The target is a tryptophan-rich protein from Nostoc.

Target sequence: MTKKQKFPYLLGSKWTAQKKVDGWRHFQVVNRKNQGKWVYAEMVAACDPKVRFWINAKLLQDNSQWQAGWQTLQQIDELQQS

Starting nanobody (both chains numbered sequentially): QVKLEESGGGSVQAGGSLRLSCAASGHISDNSSMGWFRQVPGKEREGVARISVGFGSTWYADSVRDRFTISQDNAKNTVYLQMNSLKLEDTAIYYCTLIDYQNIGLGDGSRVWGQGTQVTVSS

The two are predicted to dock like this:
């Protein structure tokens, strides 16, 4: 029986932080792991592979903090004003 | 805001051991990372070790791998750095640091630094 995944496209997905994280906004998921009922994602900054960290993937569902895709600064500003 | 208190630094002969402690005040989210950087005067800070609080994954710089061990006691909001087989080149100011990835709306201001503790290794 295949385990139901809440994030079927998580590995390789691209994300934009609405505020800089360790100096960067653009991240990609490069690894994932299940731990109990949670899914963790390893995030790596697009332009600096030394900036990497693990988070619970449910945080990516918070659109006030994370948006799908690598968005431009103008797109980020427009979303924060809506 | 979380504050960090470091302890355990000091002087030791090469080959000896020290254990650093870093206690965090306040709530630490499971999406936080804690660890140590070190700095030799005149050089940039360099990462030494870190641990993901909720996930438990660890990372070590190559220069300390297999000699240093980072661990945590979540009941005390404390991380420890066990430093074994110390070398002269490990002499530095060691800074505890914490970053909370759960609320990035605070931007780069979410990283916290301790005051630093001196580790001196002599021959």
């Amino acid at each position: 029986m295949t385990k139901k995944q809440k994030f079927p496209y998580l590995l390789g997905s691209k994300w934009t932080a609405q505020k800089k994280v360790d100096g960067w906004r653009h991240f990609q998921v490069v690894n994932r792991k299940n731990q109990g009922k949670w899914v963790y994602a390893e995030m790596v900054a697009a332009c600096d592979p030394k900036v990497r960290f693990w988070i619970n993937a449910k945080l990516l569902q918070d659109n006030s903090q994370w948006q799908a895709g690598w968005q431009t600064l103008q797109q980020i500003d427009e979303l924060q004003q809506s | 805001q979380v504050k960090l208190e470091e302890s355990g630094g000091g002087s030791v002969q090469a080959g000896g051991s020290l254990r650093l402690s870093c206690a965090a005040s306040g709530h630490i989210s499971d999406n936080s990372s804690m660890g140590w950087f070190r700095q030799v005067p005149g050089k940039e800070r360099e990462g030494v070790a870190r641990i993901s609080v909720g996930f438990g994954s660890t990372w070590y710089a190559d220069s300390v791998r297999d000699r240093f061990t980072i661990s945590q006691d979540n009941a005390k909001n404390t991380v420890y750095l066990q430093m074994n087989s110390l070398k002269l080149e490990d002499t530095a100011i060691y800074y505890c640091t914490l970053i909370d990835y759960q609320n990035i709306g605070l931007g780069d201001g979410s990283r916290v630094w301790g005051q630093g503790t001196q580790v001196t290794v002599s021959s």

Every structure and outcome here is computed, with a prediction rather than an assay deciding each verdict.

The first round applies Q102E to the starting design, the initial reference, and the target is predicted to be held about equally tightly. This CDR3 residue hydrogen-bonds to target Gln65 through its backbone, which glutamate preserves. New packing against target Leu59 brings no clear advantage, and the reference stays.

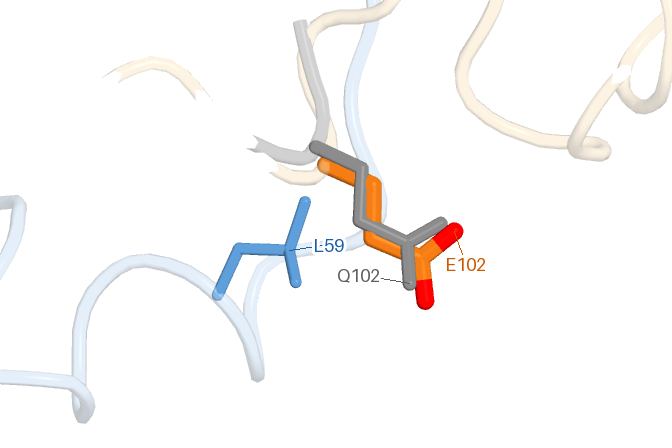
Q102E beside target Leu59, with the old side chain gray, the new one orange and the target's residues blue. Dashes in these pictures mark polar contacts in a single prediction; some don't hold up in repeat predictions, and the text doesn't count them.

The I104P substitution enhances predicted affinity and becomes the reference. In CDR3, Ile104 packs against target Ala17, Val21, Gln65 and Trp66, with a backbone hydrogen bond to Gln65. Proline only grazes the target, although binder Ile99 now rests against target Asp22. The contacts do not readily explain the gain; proline's ring may restrain the loop in a useful shape.

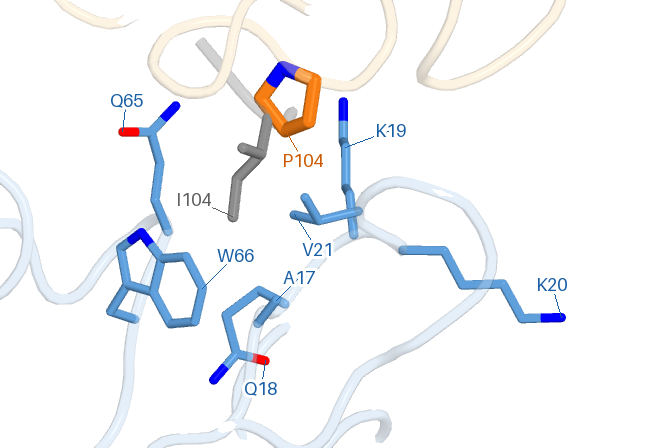
I104P with target Ala17, Val21, Gln65 and Trp66.

As far as predicted binding goes, R50S/Y101I is severely detrimental. The variant cannot be placed reliably on the target and is dropped. In the reference, Arg50 of CDR2 only brushes target Arg52, whereas Tyr101 of CDR3 lies against target Val21, Phe53 and Ile55. Losing a broad ring from that hydrophobic patch is the likelier cause, though the edits are not separated.

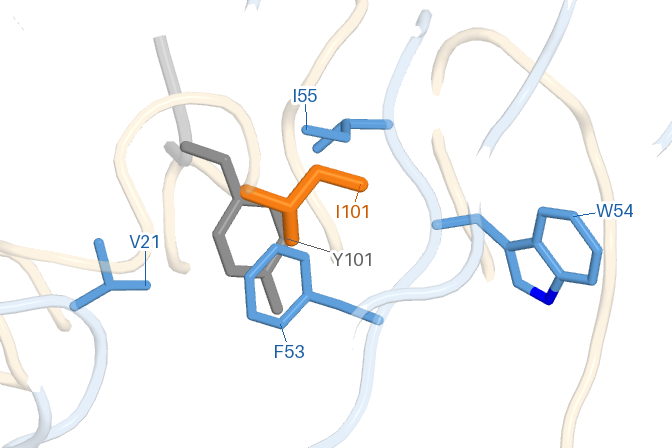
Y101I laid onto the reference pose, with target Val21, Phe53, Trp54 and Ile55.

A look at N103R/P104I/S110G, all in CDR3, shows little movement in predicted binding, so the reference stands. Arg103 is as peripheral as the asparagine it replaces, and Ile104 recovers its earlier contacts. Gly110 loses serine's hydrogen bond to the backbone of target Asp22, and binder Ile99 leaves that residue too. Meanwhile, binder Arg50, Ser57 and Trp59 engage target Lys50, Trp54 and Arg52, respectively. Gains and losses may cancel.

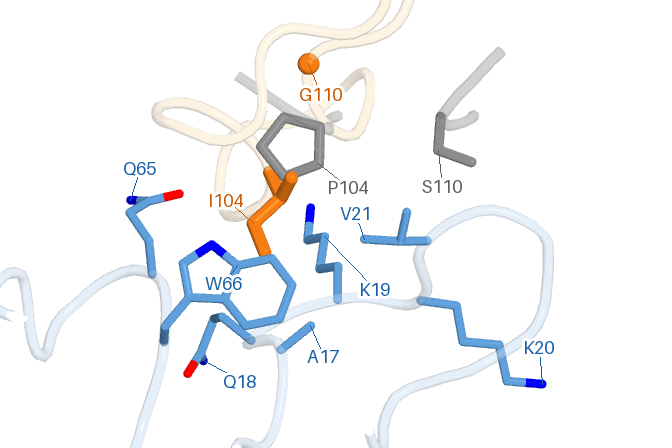
P104I and S110G with target Ala17, Val21, Gln65 and Trp66.

For F55Y/N103T/S110T, the predicted call is greatly reduced binding. No dependable pose emerges, and nothing is kept. Phe55 of CDR2 normally sits among target Lys33, Gln35, Tyr40 and Trp54, where an added hydroxyl might fit poorly. Threonine could also disturb the bond from binder Ser110 to target Asp22, so this round cannot assign blame.

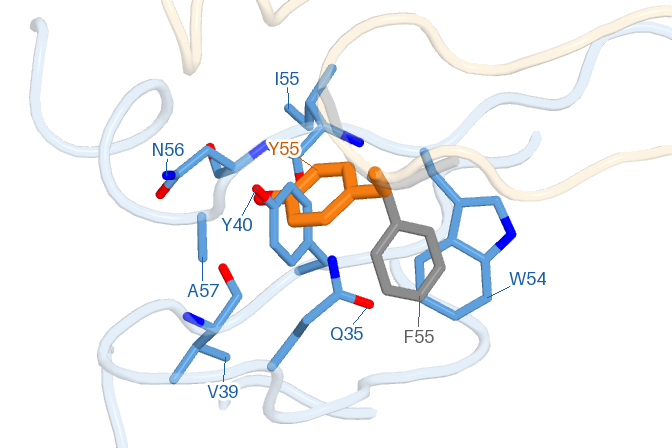
F55Y laid onto the reference pose, with target Gln35, Tyr40 and Trp54.

When N31S/G54I/I99R is applied, contact with the target is expected to strengthen, and this variant becomes the reference. Ser31 in CDR1 keeps asparagine's hydrogen bond to the backbone of target Asn56 and packs against target Ile55 instead of Leu59. In CDR2, Ile54 supplies a hydrophobic side chain where glycine had none, reaching target Tyr40 and Trp54. In CDR3, Arg99 turns simple packing against target Asp22 into a salt bridge.

The pose also shifts, letting binder Asp30 pack against and hydrogen-bond to target Tyr40, while binder Arg50 bonds to the backbone of target Lys50. Each edit makes chemical sense, but the credit belongs to the group.

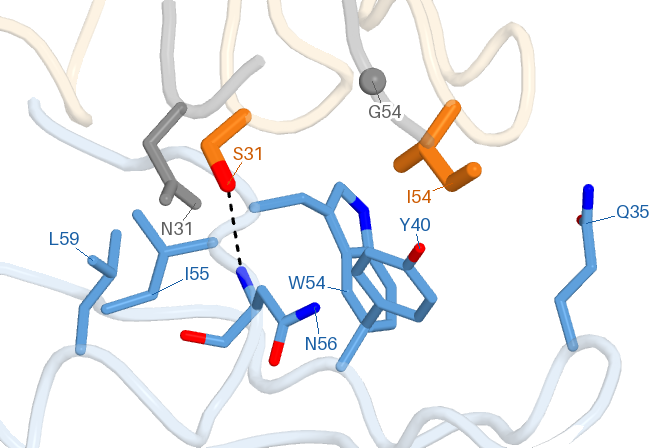
N31S and G54I with target Tyr40, Trp54, Ile55, Asn56 and Leu59.

Should Q102E be adopted in this new setting, the target is again expected to be held about equally tightly. Glutamine and glutamate are nearly the same shape and both pack against target Leu59, so charge appears to matter little here. Gln102 stays.

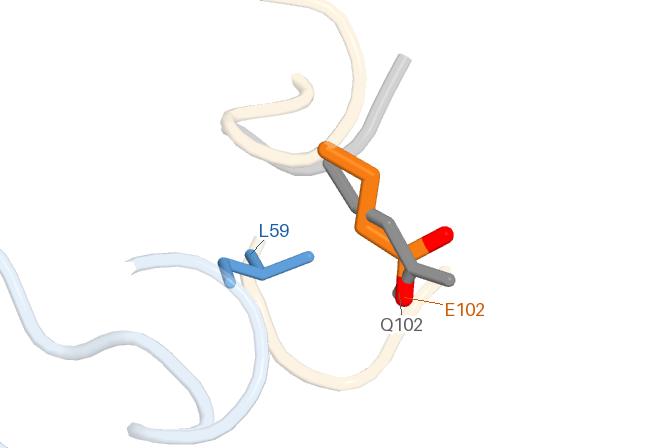
Q102E beside target Leu59.

The Y101N substitution sharply reduces predicted affinity and is discarded. Binder Tyr101 now spans target Val21, Asp22, Phe53 and Ile55 and hydrogen-bonds to Asp22, whereas asparagine retains only Phe53. This single edit isolates the position, suggesting that a small polar side chain cannot replace the ring's reach and nonpolar surface.

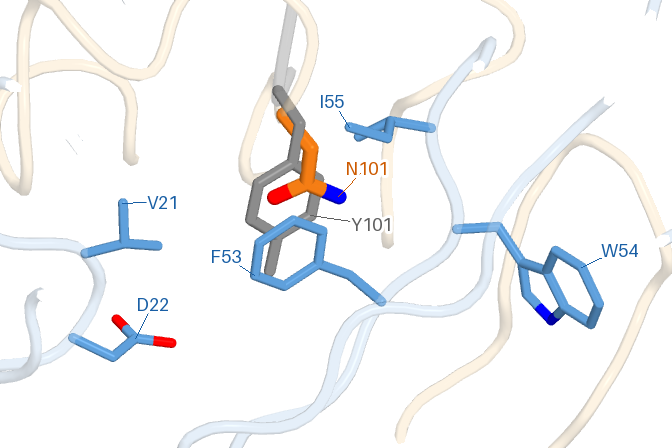
Y101N with target Val21, Asp22, Phe53 and Ile55.

For predicted binding, S57L/G107V/D108Q is detrimental, and the reference is retained. Leu57 in CDR2 replaces serine's hydrogen bond to target Trp54 with packing, while binder Ile54 loses its own contact with that ring. In CDR3, Val107 gives up glycine's faint touch on target Lys20, and position 108 has no lasting contact before or after. The rearrangement around target Trp54 is a plausible but unproven cause.

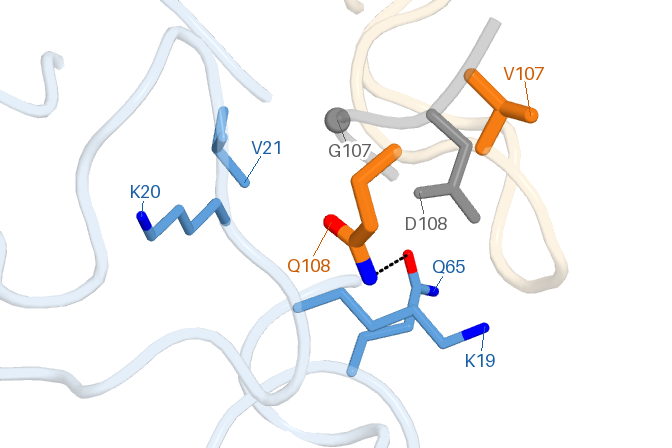
D108Q and G107V with target Lys19, Lys20, Val21 and Gln65.

S31D proves on inspection to impair predicted binding severely and is not kept. Aspartate preserves the hydrogen bond to the backbone of target Asn56 but loses the packing against target Ile55, and neighboring binder Asp30 lets go of target Tyr40. New contacts from binder Ile54 to target Gln35 and binder Trp59 to target Lys50 do not compensate. Since both asparagine and serine are accommodated here, the negative charge next to Asp30 is a likely problem.

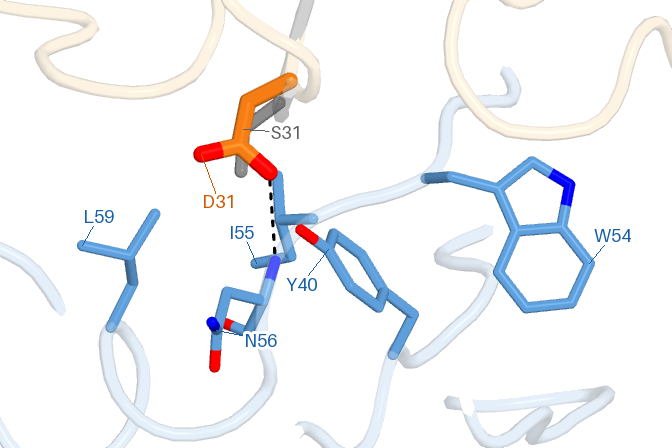
S31D with target Tyr40, Ile55, Asn56 and Leu59.

The predicted call on S52R/Y101Q is a steep fall in binding, with no trustworthy pose, so the reference holds. Arginine puts a long, charged side chain where Ser52 of CDR2 just skims target Trp54. Glutamine removes the ring from the target's Phe53 patch, which may be enough to explain the result, given the outcome of Y101N.

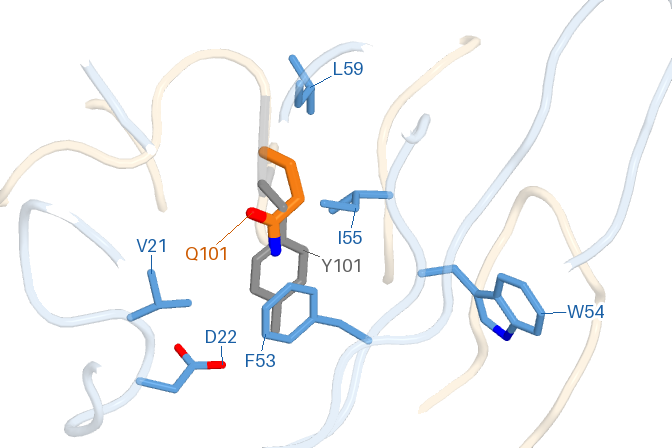
Y101Q laid onto the reference pose, with target Val21, Asp22, Phe53 and Ile55.

With S31F/D108Y applied, contact with the target is expected to weaken greatly. The complex becomes too uncertain to read, and both edits are dropped. Phenylalanine is much bulkier than binder Ser31 and cannot make its side-chain hydrogen bonds. Binder Asp108 has no stable partner on the target, so suspicion falls mainly on position 31.

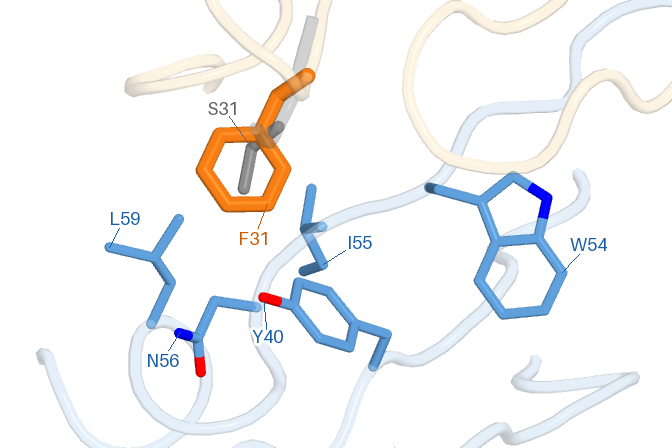
S31F with target Tyr40, Ile55, Asn56 and Leu59.

Should G107Q be adopted, the predicted hold on the target stays about the same. Glutamine packs against target Lys20, which binder Gly107 only brushes. Contact with a flexible lysine may be worth little, and the reference is unchanged.

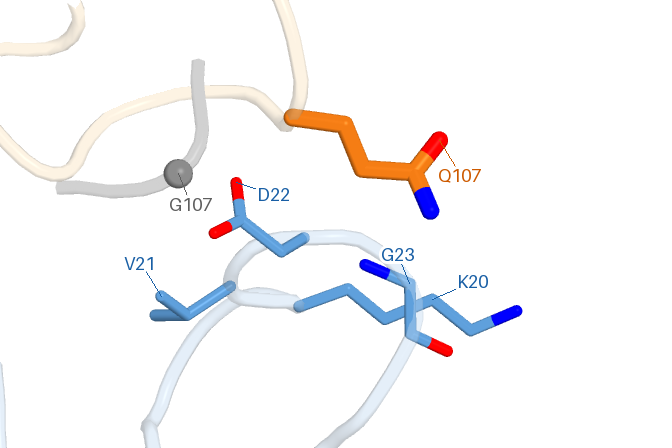
G107Q with target Lys20, Val21, Asp22 and Gly23.

The D108T substitution is essentially neutral for predicted affinity and is not carried forward. Binder Asp108 hydrogen-bonds to the backbone of target Asp22 and Gly23 in the starting design, but in the present reference it makes no consistent contact. Neither does threonine, so there seems little to gain or lose.

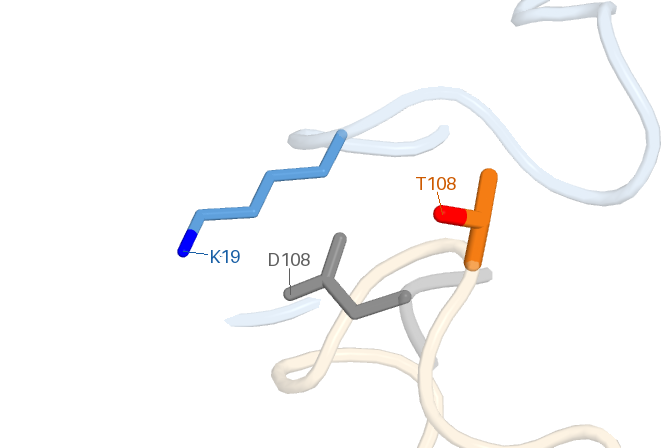
D108T near target Lys19.

As far as predicted binding goes, F55Y alone is highly detrimental, leaving no credible pose, and Phe55 is retained. The only addition is a hydroxyl on the ring that sits among target Lys33, Gln35, Tyr40 and Trp54. The site may lack room or a bonding partner for it. This also makes F55Y the leading suspect in the earlier triple edit that contained it.

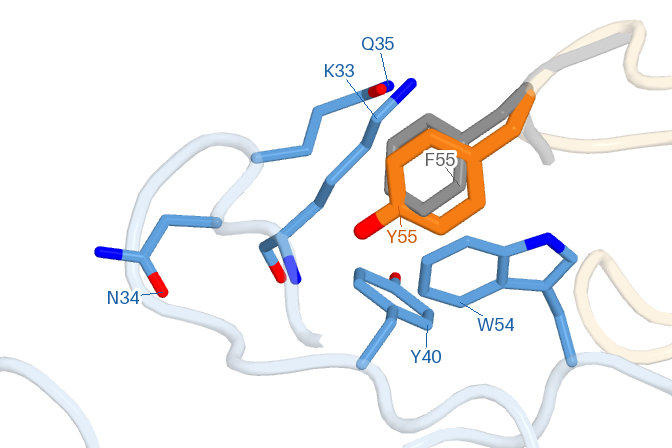
F55Y laid onto the reference pose, with target Lys33, Gln35, Tyr40 and Trp54.

A look at I54T/R99F finds predicted binding badly impaired, with no settled placement, and the reference stands. Threonine offers less hydrophobic surface to target Tyr40 and Trp54, and phenylalanine cannot form the salt bridge to target Asp22. Either loss could matter, but earlier references dock with glycine and isoleucine at these positions, so the incoming side chains may also be at fault.

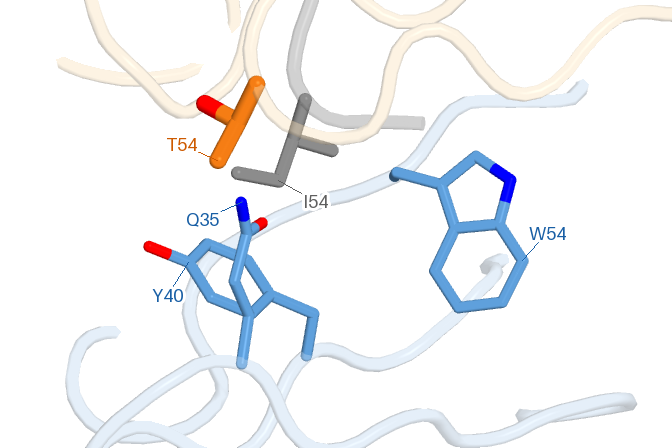
I54T with target Gln35, Tyr40 and Trp54.

For Y101S/G107L, the predicted call is much weaker binding. The variant finds no reliable pose and is set aside. Serine is far too short to cover target Val21, Phe53 and Ile55 as tyrosine does. Binder position 107, beside target Lys20, tolerates glutamine, so the missing ring is the more probable cause.

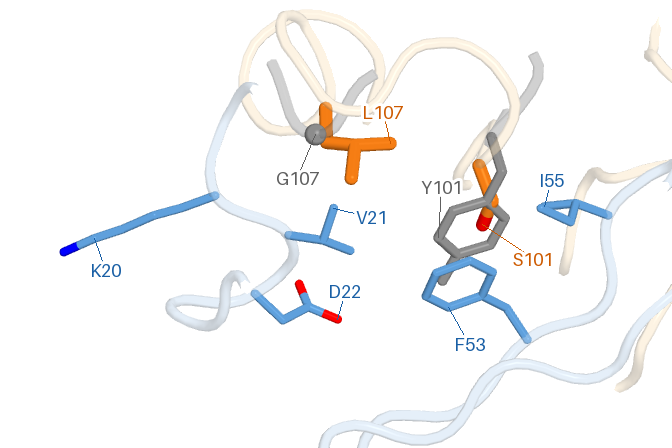
Y101S and G107L with target Lys20, Val21, Asp22, Phe53 and Ile55.

When S31A/R50L/F55M is applied, contact with the target is expected to weaken drastically. The docking is again unresolved, and the reference remains. Alanine and leucine remove the polar groups of binder Ser31 and Arg50, which bond to the backbone of target Asn56 and Lys50, respectively. Methionine replaces a rigid ring with a flexible chain beside target Tyr40 and Trp54. Their separate costs are unknown.

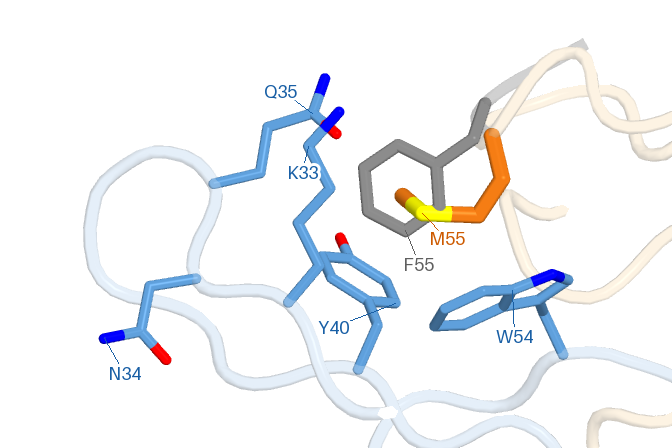
F55M with target Lys33, Gln35, Tyr40 and Trp54.

Should F55V/P104V be adopted, the target is predicted to be held more tightly, and the pair becomes the reference. Binder Val55 keeps the packing against target Tyr40 and Trp54, and its backbone hydrogen-bonds to target Lys33. Binder Val104 reaches target Val21 and Phe53, where proline had no lasting contact.

Nearby, binder Asp30 gains a hydrogen bond to target Asn56, Ser52 packs against target Trp54, and Ile54 moves from that ring toward target Gln35. Binder Arg50 releases target Lys50, and Tyr101 leaves target Val21. Compact, branched side chains may let both loops settle more closely, though neither edit is tested alone.

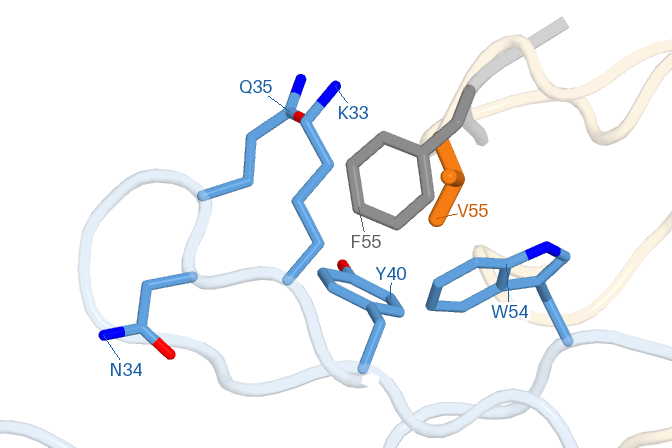
F55V with target Lys33, Gln35, Tyr40 and Trp54.

This design is the best overall, carrying N31S/G54I/F55V/I99R/I104V. It is predicted to bind far better than the start, with moderate confidence in the modelled interface.

Final sequence: QVKLEESGGGSVQAGGSLRLSCAASGHISDSSSMGWFRQVPGKEREGVARISVIVGSTWYADSVRDRFTISQDNAKNTVYLQMNSLKLEDTAIYYCTLRDYQNVGLGDGSRVWGQGTQVTVSS

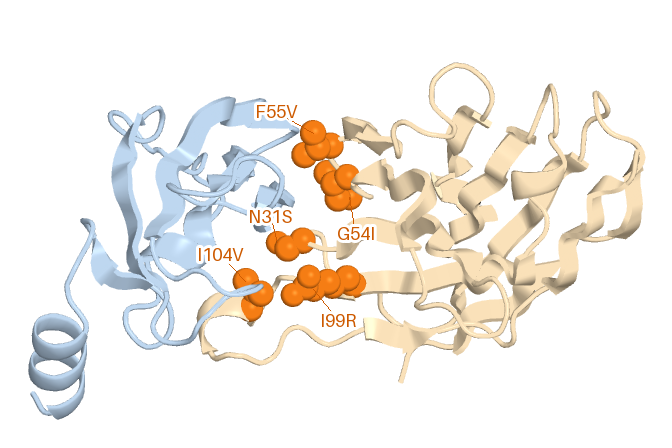
The final complex, with the target pale blue, the binder pale orange and the side chains that differ from the start as orange spheres.

The predictions favor a binder that covers the target's aromatic residues and secures their edges with polar contacts. In CDR3, that means tyrosine at 101 against target Phe53, with valine at 104 against target Val21 and Phe53 and arginine at 99 paired with target Asp22. Binder Gln102, Gly105 and Leu106 gather around target Gln65. In CDR2, branched hydrophobic residues at 54 and 55 cover target Gln35, Tyr40 and Trp54, with small serines at 52 and 57 alongside. In CDR1, Asp30 and a small, neutral hydrogen-bonding residue at 31 engage target Tyr40, Ile55 and Asn56. The favored residues at 31, 54, 55, 99 and 104 are supported only as parts of combinations.

The clearest edits to avoid are asparagine at binder position 101, aspartate at 31 and tyrosine at 55, and every other replacement of Tyr101 tried also occurs in a much poorer design. Glutamate at 102, glutamine at 107 and threonine at 108 are tolerated but offer no predicted gain.